# Mutational analysis of a nanobody designed against an ArsR family regulator

The target was an ArsR family transcriptional regulator from Murinocardiopsis flavida, or possibly one domain of it. The site was largely helical, combining an acidic helix end and its adjoining loop with a helical face of leucines and polar side chains.

Target sequence: MIFMLTSEQRLSAIHRLGRALADPTRCRLLLALLDGPGYPAQLADDLGLTRQNVSNHLACLRECGLVGTSARGRQVSYALVDDSLAHALNDLLRVVWGTAAEHVPPGETVPVAPS

Starting nanobody (VHH) sequence: QVQLVESGGGLVQAGGSLRLSCAASGRTISNYRVGWFRQAQGKEREFVATISPRRDVTYYTNSVKGRFTISRDDATNTVYLQMNSLKPEDTAIYYCAAVSYKDVVIWDIPRSYDYWGQGTQVTVSS

Predicted starting complex, target first:
């Protein structure tokens, strides 16, 4: 990773991440991978999605540079590309959760992160 | 409910090592996300390390990466924090915390964790 990105390179990187995160299914997959690598079949079962749908979104995430693959015999597992992405996703949840908590209308509560 | 008891703290010279233990009772710790937090005098409790249930995925705060290792031993129902290359700035009360995990949680804020130990003091002299 080069440490001196131009303004255009920074905008392009953020925009690409934004496009990847705009789809709810891709978000669910990324969040599931926070707890370790997964196979398309297992991720599909866990999330209540078809295997083809999960595989298509994982391929998209791989093309965006957010997930990587490892061969395990005849199966391919997917994982977040590195720990920096995992921390970034966790930080995004913290920011969004904190902002939602501060704008709770009277008589309502902010949904609590799953415990 | 799960009860957590930390041990292994103490006084150590800079550059030294300590291993903290978080012994769990009441429930099998392997089904919980476990985190270590620390609180230096006059400061807020801060995240140190976490280990996920089942697959043992670990995350660390940047200041301890490469020096600290969190691990779990299901046979003894215990989570460990191996702390190497200790620095004076690591001096704090260390707490272990756990949460029953069914969905994604924000692992590095104390509010995410339901169960807490009493803490164990770690003091690193220069």
């Amino acid at each position: 990773m080069i440490f001196m990105l131009t303004s255009e390179q920074r905008l392009s990187a953020i925009h690409r991440l934004g496009r990847a995160l705009a789809d709810p299914t891709r978000c669910r997959l990324l969040l599931a991978l926070l707890d370790g690598p997964g196979y398309p079949a297992q991720l599909a079962d866990d999330l209540g999605l078809t295997r083809q749908n999960v595989s298509n979104h994982l391929a998209c995430l791989r093309e965006c540079g957010l997930v990587g693959t490892s061969a395990r015999g005849r199966q391919v597992s997917y994982a977040l590309v590195d720990d920096s992405l995992a921390h970034a996703l966790n930080d995004l949840l913290r920011v969004v959760w904190g902002t939602a908590a501060e704008h709770v209308p009277p008589g309502e509560t902010v949904p609590v992160a799953p415990s | 409910q799960v009860q957590l008891v930390e041990s292994g703290g103490g006084l150590v010279q800079a550059g030294g090592s300590l291993r903290l233990s978080c012994a769990a009772s009441g429930r099998t710790i392997s089904n919980y996300r476990v985190g270590w937090f620390r609180q230096a005098q006059g400061k807020e409790r801060e995240f140190v390390a976490t280990i996920s249930p089942r697959r043992d995925v670990t995350y660390y705060t940047n200041s301890v990466k490469g020096r600290f290792t969190i691990s779990r031993d299901d046979a003894t129902n215990t989570v460990y924090l191996q702390m190497n290359s200790l620095k004076p700035e690591d001096t704090a009360i260390y707490y272990c915390a756990a949460v029953s995990y069914k969905d994604v949680v924000i692992w590095d804020i104390p509010r995410s964790y339901d169960y807490w130990g009493q803490g164990t003091q770690v003091t690193v002299s220069s």

Residues were numbered sequentially along each chain, without an antibody numbering scheme. All structures were computed, and every statement about binding is a prediction drawn from a modeled interface rather than a measurement. Each mutant was built on, and compared with, the best design up to that point, termed the template.

In the starting model, binder Arg33 (CDR1) formed a salt bridge with target Asp35, against which CDR2 residues Ser52 and Val57 also rested. Binder Tyr59 hydrogen-bonded to the backbone of target Leu34. CDR3 lay along the helix bearing target Asn90, Leu93 and Arg94.

## V57A/Y101W/V104F

Once V57A/Y101W/V104F was introduced, the nanobody became a far tighter binder in the prediction, and this mutant became the template. In CDR2, Val57 had touched target Asp35 and Gly36, whereas Ala57 stayed against Asp35 and formed a backbone-to-backbone hydrogen bond with it. In CDR3, position 104 exchanged target Leu31 for Leu93, and neither Tyr101 nor Trp101 made a steady contact.

Elsewhere, binder Pro53 met target Asp35, binder Arg54 formed a salt bridge with target Asp46, and binder Arg55 hydrogen-bonded to the backbone of target Ala32, although binder Tyr59 lost target His87. The smaller alanine may have let CDR2 settle closer, but no mutation could be credited individually.

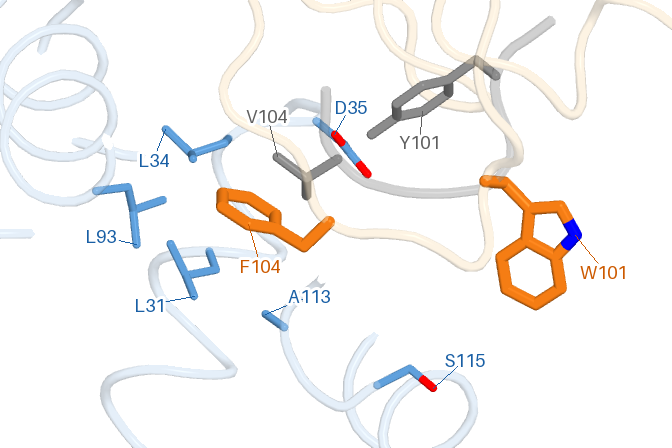
V104F and Y101W near target Leu31, Leu34, Asp35 and Leu93, with old side chains in gray, new ones in orange and target residues in blue. Dashes in these pictures mark polar contacts in a single prediction; only those that persist from model to model count as bonds in the text.

## V105P/I109D/D114A

Mutant V105P/I109D/D114A was predicted to be affinity-enhancing and was carried forward. These CDR3 positions ended up making little direct contact. Val105 had grazed target Asn90, and Pro105 grazed Leu93 as well. Asp109 only brushed target Arg94, against which Ile109 had packed, and position 114 remained unengaged.

The pose shifted, allowing binder Ser52 to hydrogen-bond to the backbone of target Asp35 and binder Trp101 to reach target Asp46, while binder Ile106 left target Trp97. Proline may have stiffened the loop usefully, though its effect was not isolated.

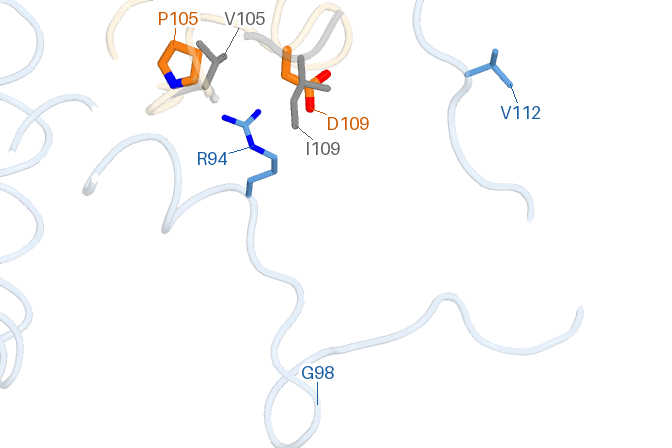
V105P and I109D with target Arg94, Gly98 and Val112.

## Y113V

Against the template, Y113V was predicted to leave the nanobody a far poorer binder. Neither side chain at this CDR3 position touched the target steadily, so direct contacts did not explain the result. The pose moved, however, breaking the hydrogen bond from binder Ser52 to target Asp35 and separating binder Trp101 from target Asp46, while binder Ile106 regained target Trp97. The tyrosine may have supported the shape of CDR3 from within.

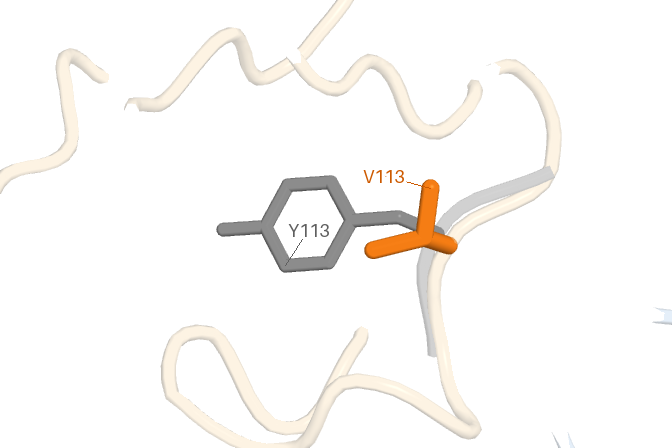
Y113V, with the old binder laid onto the new pose and no target residue close enough to be drawn.

## P53L/A57E/I106V

For P53L/A57E/I106V, the model expected binding to fall, and the template was kept. Leu53 preserved the proline's contact with target Asp35 and added a backbone hydrogen bond, while Val106 still reached target Leu93 and Arg94. Glu57 gave up the alanine's contact with Asp35 and lay near target Asp83, a plausibly repulsive pairing. In the shifted pose, binder Arg33 and Arg54 gained hydrogen bonds to the target backbone as Ser52 and Arg55 lost some, leaving the cause uncertain.

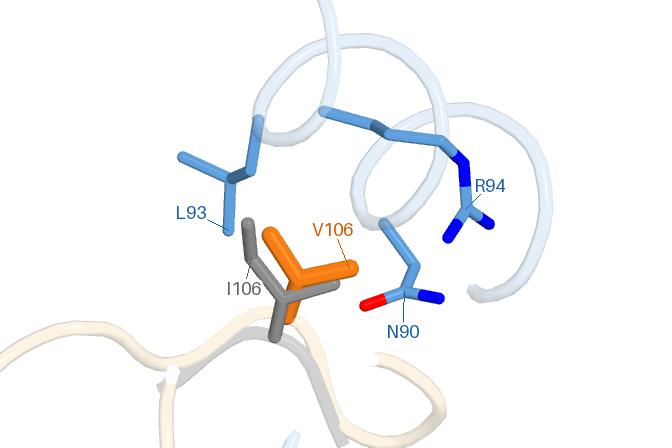
I106V beside target Asn90, Leu93 and Arg94.

## S52D

With S52D in place, the nanobody became a much weaker binder by prediction. Ser52 in CDR2 had nestled against target Asp35 and hydrogen-bonded to its backbone. The mutant could not be placed reliably on the target, so its contacts were unknown. Repulsion between neighboring carboxylates in a confined space was a likely explanation.

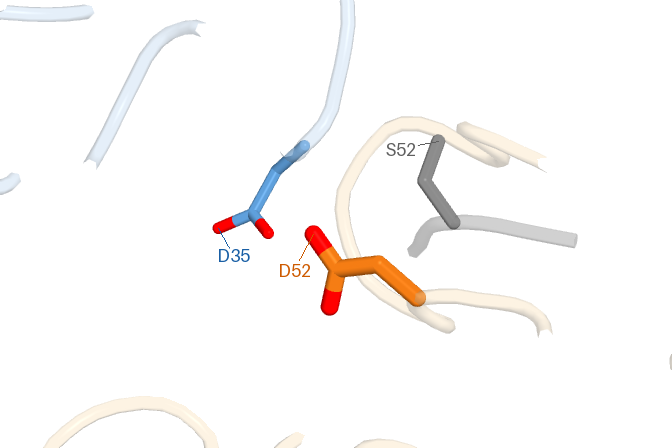
S52D beside target Asp35.

## S52G/A57R/W107Y

Mutant S52G/A57R/W107Y was classed as affinity-lowering by the model. Gly52 lacked the serine's hydrogen bond and scarcely reached target Asp35. Arg57 made more contact than alanine had, including a salt bridge with target Asp83. In CDR3, Trp107 had spanned target Leu34, Ala86, His87 and Asn90, whereas Tyr107 retained only Asn90. Reduced packing at binder positions 52 and 107 may have outweighed the new charge pair.

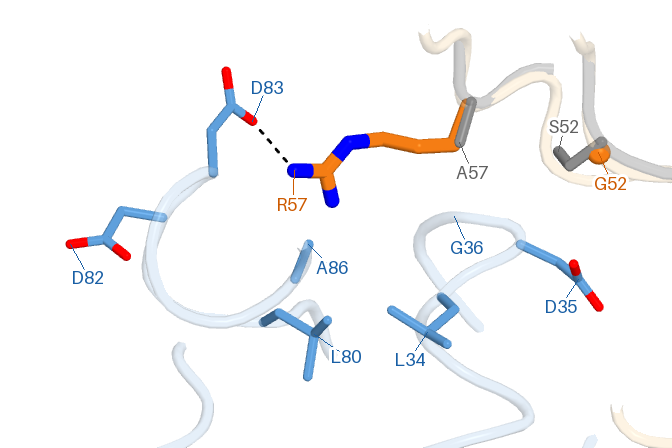
A57R and S52G with target Leu34, Asp35, Gly36 and Asp83.

## R54W/I106W/D108R

Relative to the template, R54W/I106W/D108R was predicted to give a far poorer binder, and no dependable pose emerged. The mutations removed the side chains that had formed salt bridges from binder Arg54 to target Asp46 and from binder Asp108 to target Arg94. In the earlier pose, Arg108 would have faced a like charge, and Trp106 might have crowded target Leu93 and Arg94. Any of these changes could have contributed.

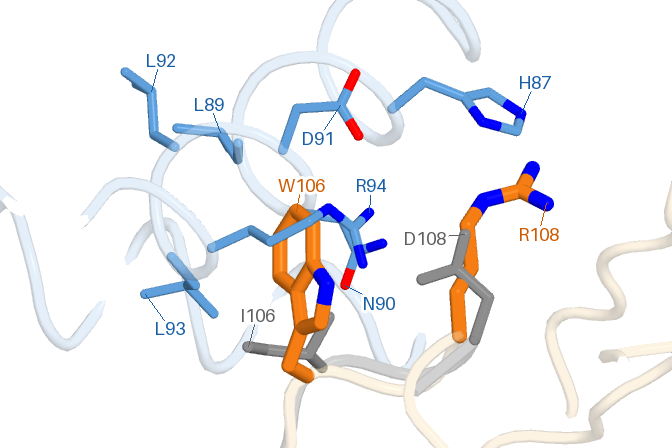
I106W and D108R laid onto the earlier design's pose, near target Asn90, Asp91, Leu93 and Arg94.

## S52Y/D108S/R111V

Binding was expected to fall for S52Y/D108S/R111V. Tyr52 leaned on target Leu34 and Asp35 without the serine's hydrogen bond. Binder Arg33 and Pro53 both lost Asp35, perhaps displaced by the ring, although binder Arg54 and Arg55 gained backbone hydrogen bonds to it. Ser108 kept the hydrogen bond to target Asn90 but, being neutral, could not sustain the salt bridge with Arg94. Binder position 111 had no persistent contact before or after.

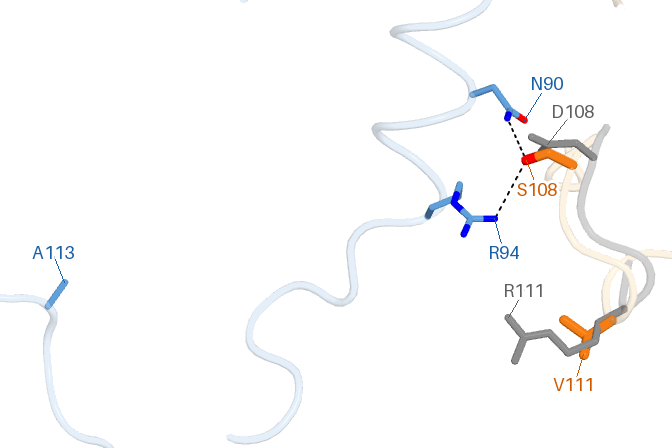
D108S and R111V with target Asn90, Arg94 and Ala113.

## W101N

Once W101N was introduced, the modeled nanobody became neither a tighter nor a weaker binder to any clear degree, and the template was retained. Trp101 in CDR3 had rested on target Asp46, whereas Asn101 hydrogen-bonded to target Asp35. A small polar donor apparently served about as well as a large ring beside this acidic patch.

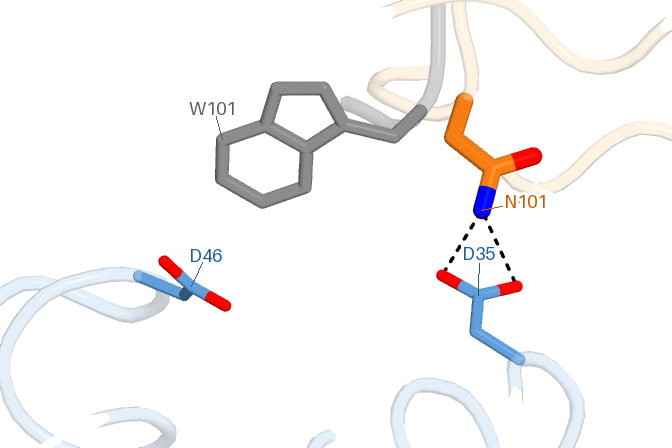
W101N with target Asp35 and Asp46.

## R55G/A57K/R111Y

Mutant R55G/A57K/R111Y was computed to be affinity-lowering. Arg55 in CDR2 had hydrogen-bonded to the backbones of target Ala32, Gly36 and Pro37 and formed a salt bridge with Asp46, and glycine kept none of this. Lys57 added contact with target Gly36 and a salt bridge with Asp83, while Tyr111, like the arginine before it, found no steady partner.

As the pose changed, binder Arg54 lost target Asp46, and binder Tyr59 lost its bond to target Leu34. Removal of the Arg55 network was a plausible, though not isolated, cause.

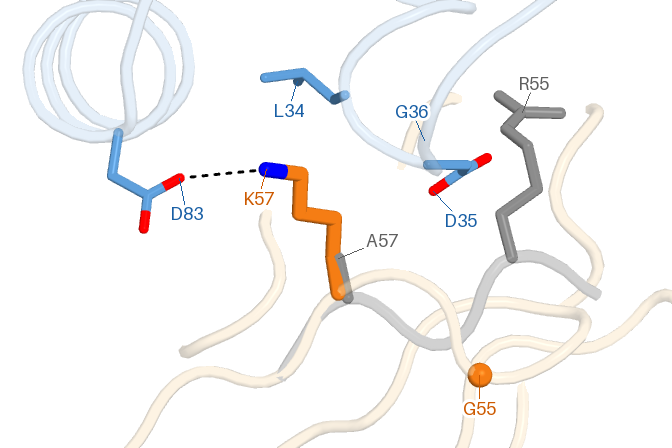
R55G and A57K, with the old binder laid onto the new pose, near target Leu34, Asp35, Gly36 and Asp83.

## R55K/F104K/W107N

Against the template, R55K/F104K/W107N was predicted to leave a much poorer binder, whose position on the target was uncertain. Lys55 kept the charge but lacked the branched hydrogen-bonding head of arginine. Phe104, which in the template lay against target Leu31, became charged, and the broad ring of Trp107 gave way to a small amide. Both polar and hydrophobic interactions probably suffered.

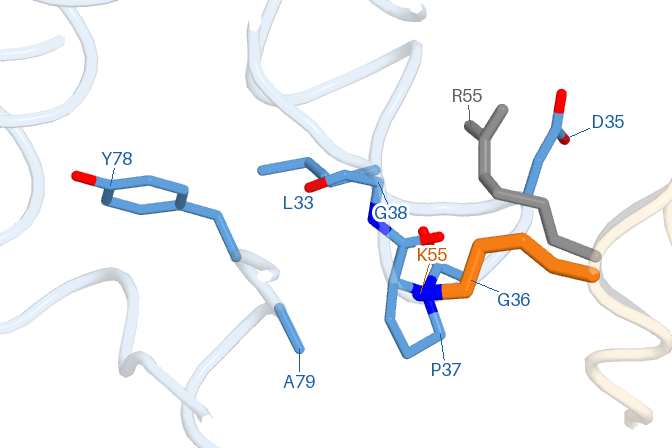
R55K laid onto the earlier design's pose, near target Asp35, Gly36, Pro37 and Gly38.

## R33K/R55K/Y113G

For R33K/R55K/Y113G, the model expected binding to fall sharply and produced no trustworthy complex. Binder Arg33 had paired with target Asp35, and binder Arg55 with target Asp46 and the nearby backbone. Lysines might have reproduced that geometry poorly, but the mutant also lacked binder Tyr113, whose replacement alone had already been very costly. The lysines could therefore not be judged separately.

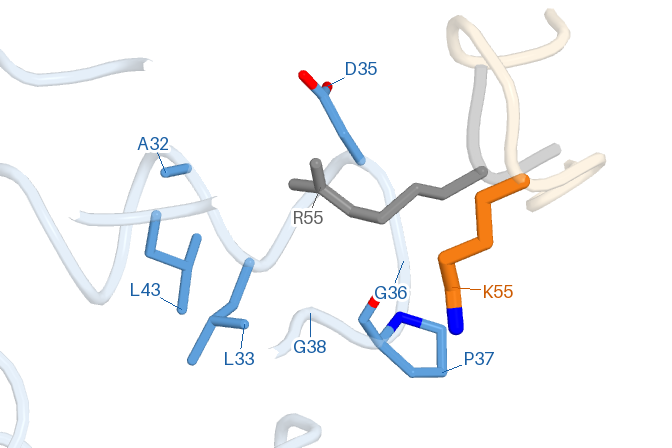
R55K laid onto the earlier design's pose, with target Ala32, Asp35, Gly36, Pro37 and Leu43.

## Y113T

Introducing Y113T made the nanobody a far weaker binder in the prediction, with no well-defined pose. Binder Tyr113 had no steady target contact to lose. Threonine and valine, both small and β-branched, had now fared badly despite their different polarity, which suggested that the large aromatic side chain helped to organize CDR3.

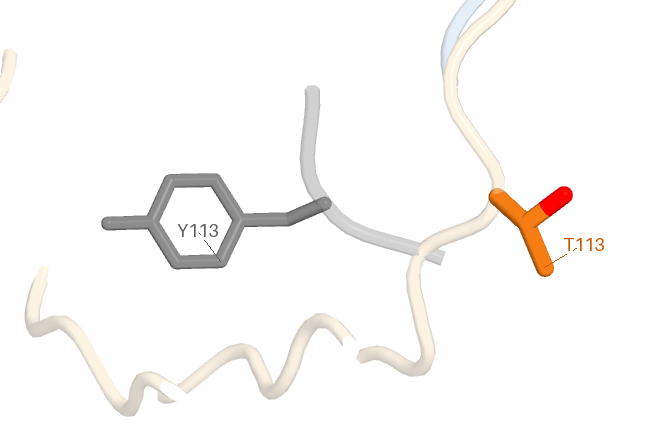
Y113T laid onto the earlier design's pose, with no target residue near enough to be drawn.

## P53S/I106P/D108S

Mutant P53S/I106P/D108S was annotated in the prediction as affinity-lowering. The pose shifted, and Ser53 only skimmed target Asp35, where proline had packed. Pro106 still touched target Leu93 and Arg94. Ser108 again kept the hydrogen bond to target Asn90 and lost the salt bridge with Arg94. Both mutants containing D108S had declined, consistent with a useful charge pair, although this mutation was never tested alone.

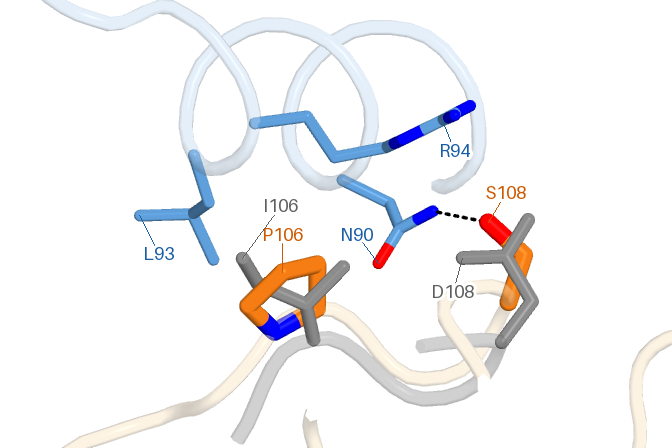
I106P and D108S with target Asn90, Leu93 and Arg94.

## A57F/I106F/W107L

Compared with the template, A57F/I106F/W107L was predicted to yield a far poorer binder, and its contacts could not be assigned with confidence. Phenylalanine may have been too bulky where Ala57 had met target Asp35, or where Ile106 had met target Leu93 and Arg94. Conversely, Leu107 was unlikely to cover the tryptophan's footprint across target Leu34, Ala86, His87 and Asn90.

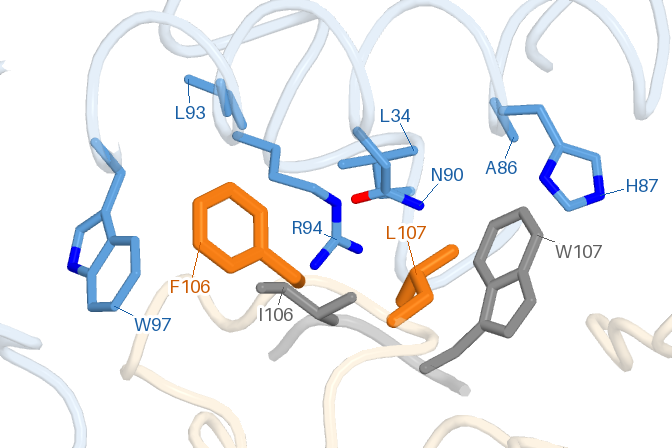
I106F and W107L with target Leu34, Ala86, His87, Asn90, Leu93 and Arg94.

## I106T

For I106T, binding was expected to fall. Ile106 in CDR3 had contacted target Leu93 and Arg94, whereas threonine reached only Arg94, and neighboring binder Trp107 lost target Leu34. This single mutation suggested that a shorter, more polar side chain loosened the hydrophobic packing around these leucines.

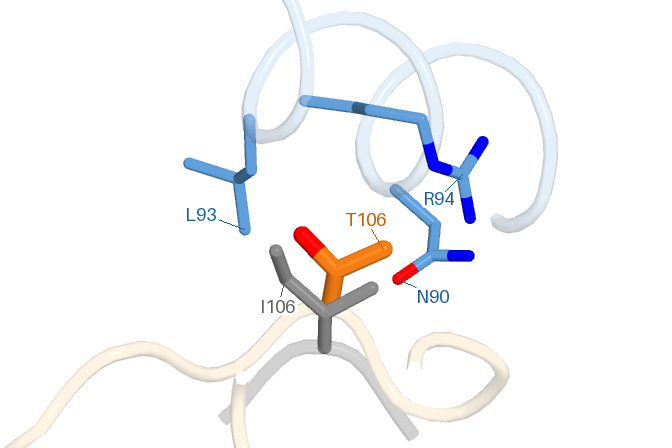
I106T beside target Asn90, Leu93 and Arg94.

## S52K

Once S52K was introduced, the nanobody became a weaker binder in the model. Lys52 lay against target Asp35 but lost the serine's hydrogen bond and formed no salt bridge, despite its complementary charge. A regained contact between binder Ile106 and target Trp97 evidently did not compensate. The position probably offered too little room for a long side chain.

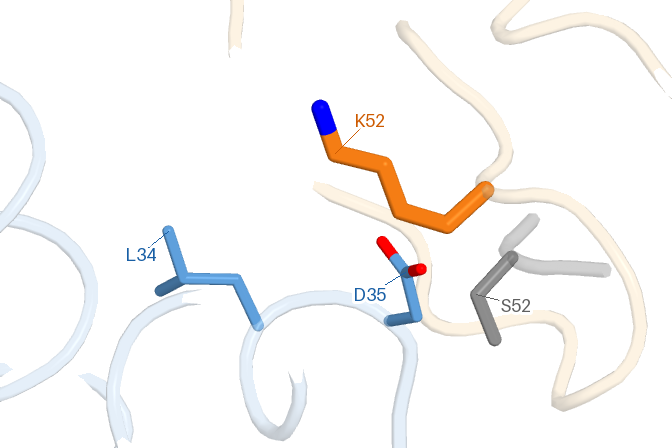
S52K beside target Leu34 and Asp35.

## S52A

Mutant S52A was predicted to be affinity-enhancing and became the template. Ala52 remained against target Asp35 without the serine's hydrogen bond, and binder Asp56 gained a backbone-to-backbone hydrogen bond with that same residue. The hydroxyl was thus dispensable. A methyl group may have supplied packing that glycine lacked, while avoiding the charge or bulk of aspartate, lysine and tyrosine.

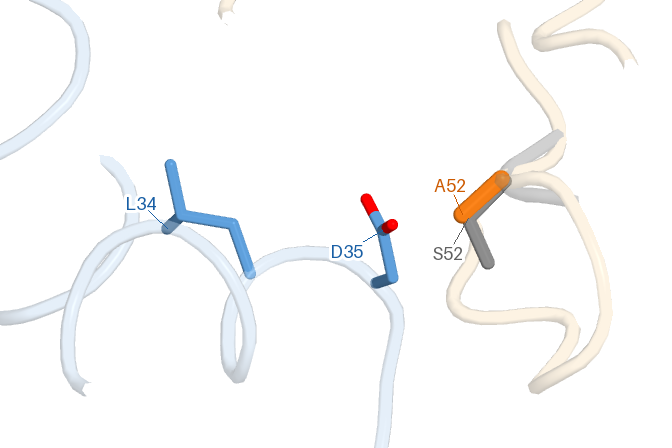
S52A beside target Leu34 and Asp35.

## S52A/V57A/Y101W/V104F/V105P/I109D/D114A

The best design overall combined the mutations carried forward and was predicted to bind far better than the starting nanobody.

Final sequence: QVQLVESGGGLVQAGGSLRLSCAASGRTISNYRVGWFRQAQGKEREFVATIAPRRDATYYTNSVKGRFTISRDDATNTVYLQMNSLKPEDTAIYYCAAVSWKDFPIWDDPRSYAYWGQGTQVTVSS

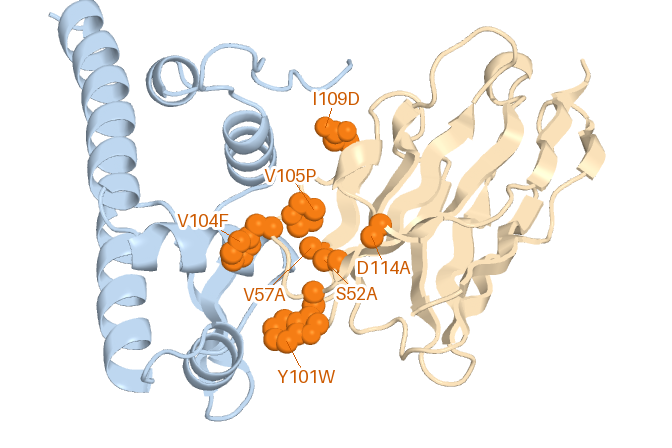
The whole final complex, with the target in pale blue, the binder in pale orange and side chains that differ from the start as orange spheres.

The predictions favored a binder that closely surrounded target Asp35. Binder Arg33 supplied the countercharge, Ala52, Pro53 and Ala57 provided compact packing, and the CDR2 backbone contributed hydrogen bonds. Binder Arg54 and Arg55 paired with target Asp46, while Arg55 and Tyr59 of the binder engaged the target backbone around the helix end.

On the helical face, the predictions favored hydrophobic CDR3 residues bordered by an acid: Phe104 against target Leu31, the aliphatic Ile106 against target Leu93 and Arg94, the broad Trp107 across target Leu34, Ala86, His87 and Asn90, and Asp108 paired with target Asn90 and Arg94. Binder position 101 accepted either tryptophan or asparagine.

Single mutations in the binder argued against aspartate or lysine at position 52, threonine at 106, and small replacements for Tyr113, even though it lay outside the interface. Combined mutations argued, less certainly, against large residues at position 57 and against removing Arg55, Trp107 or the charge of Asp108.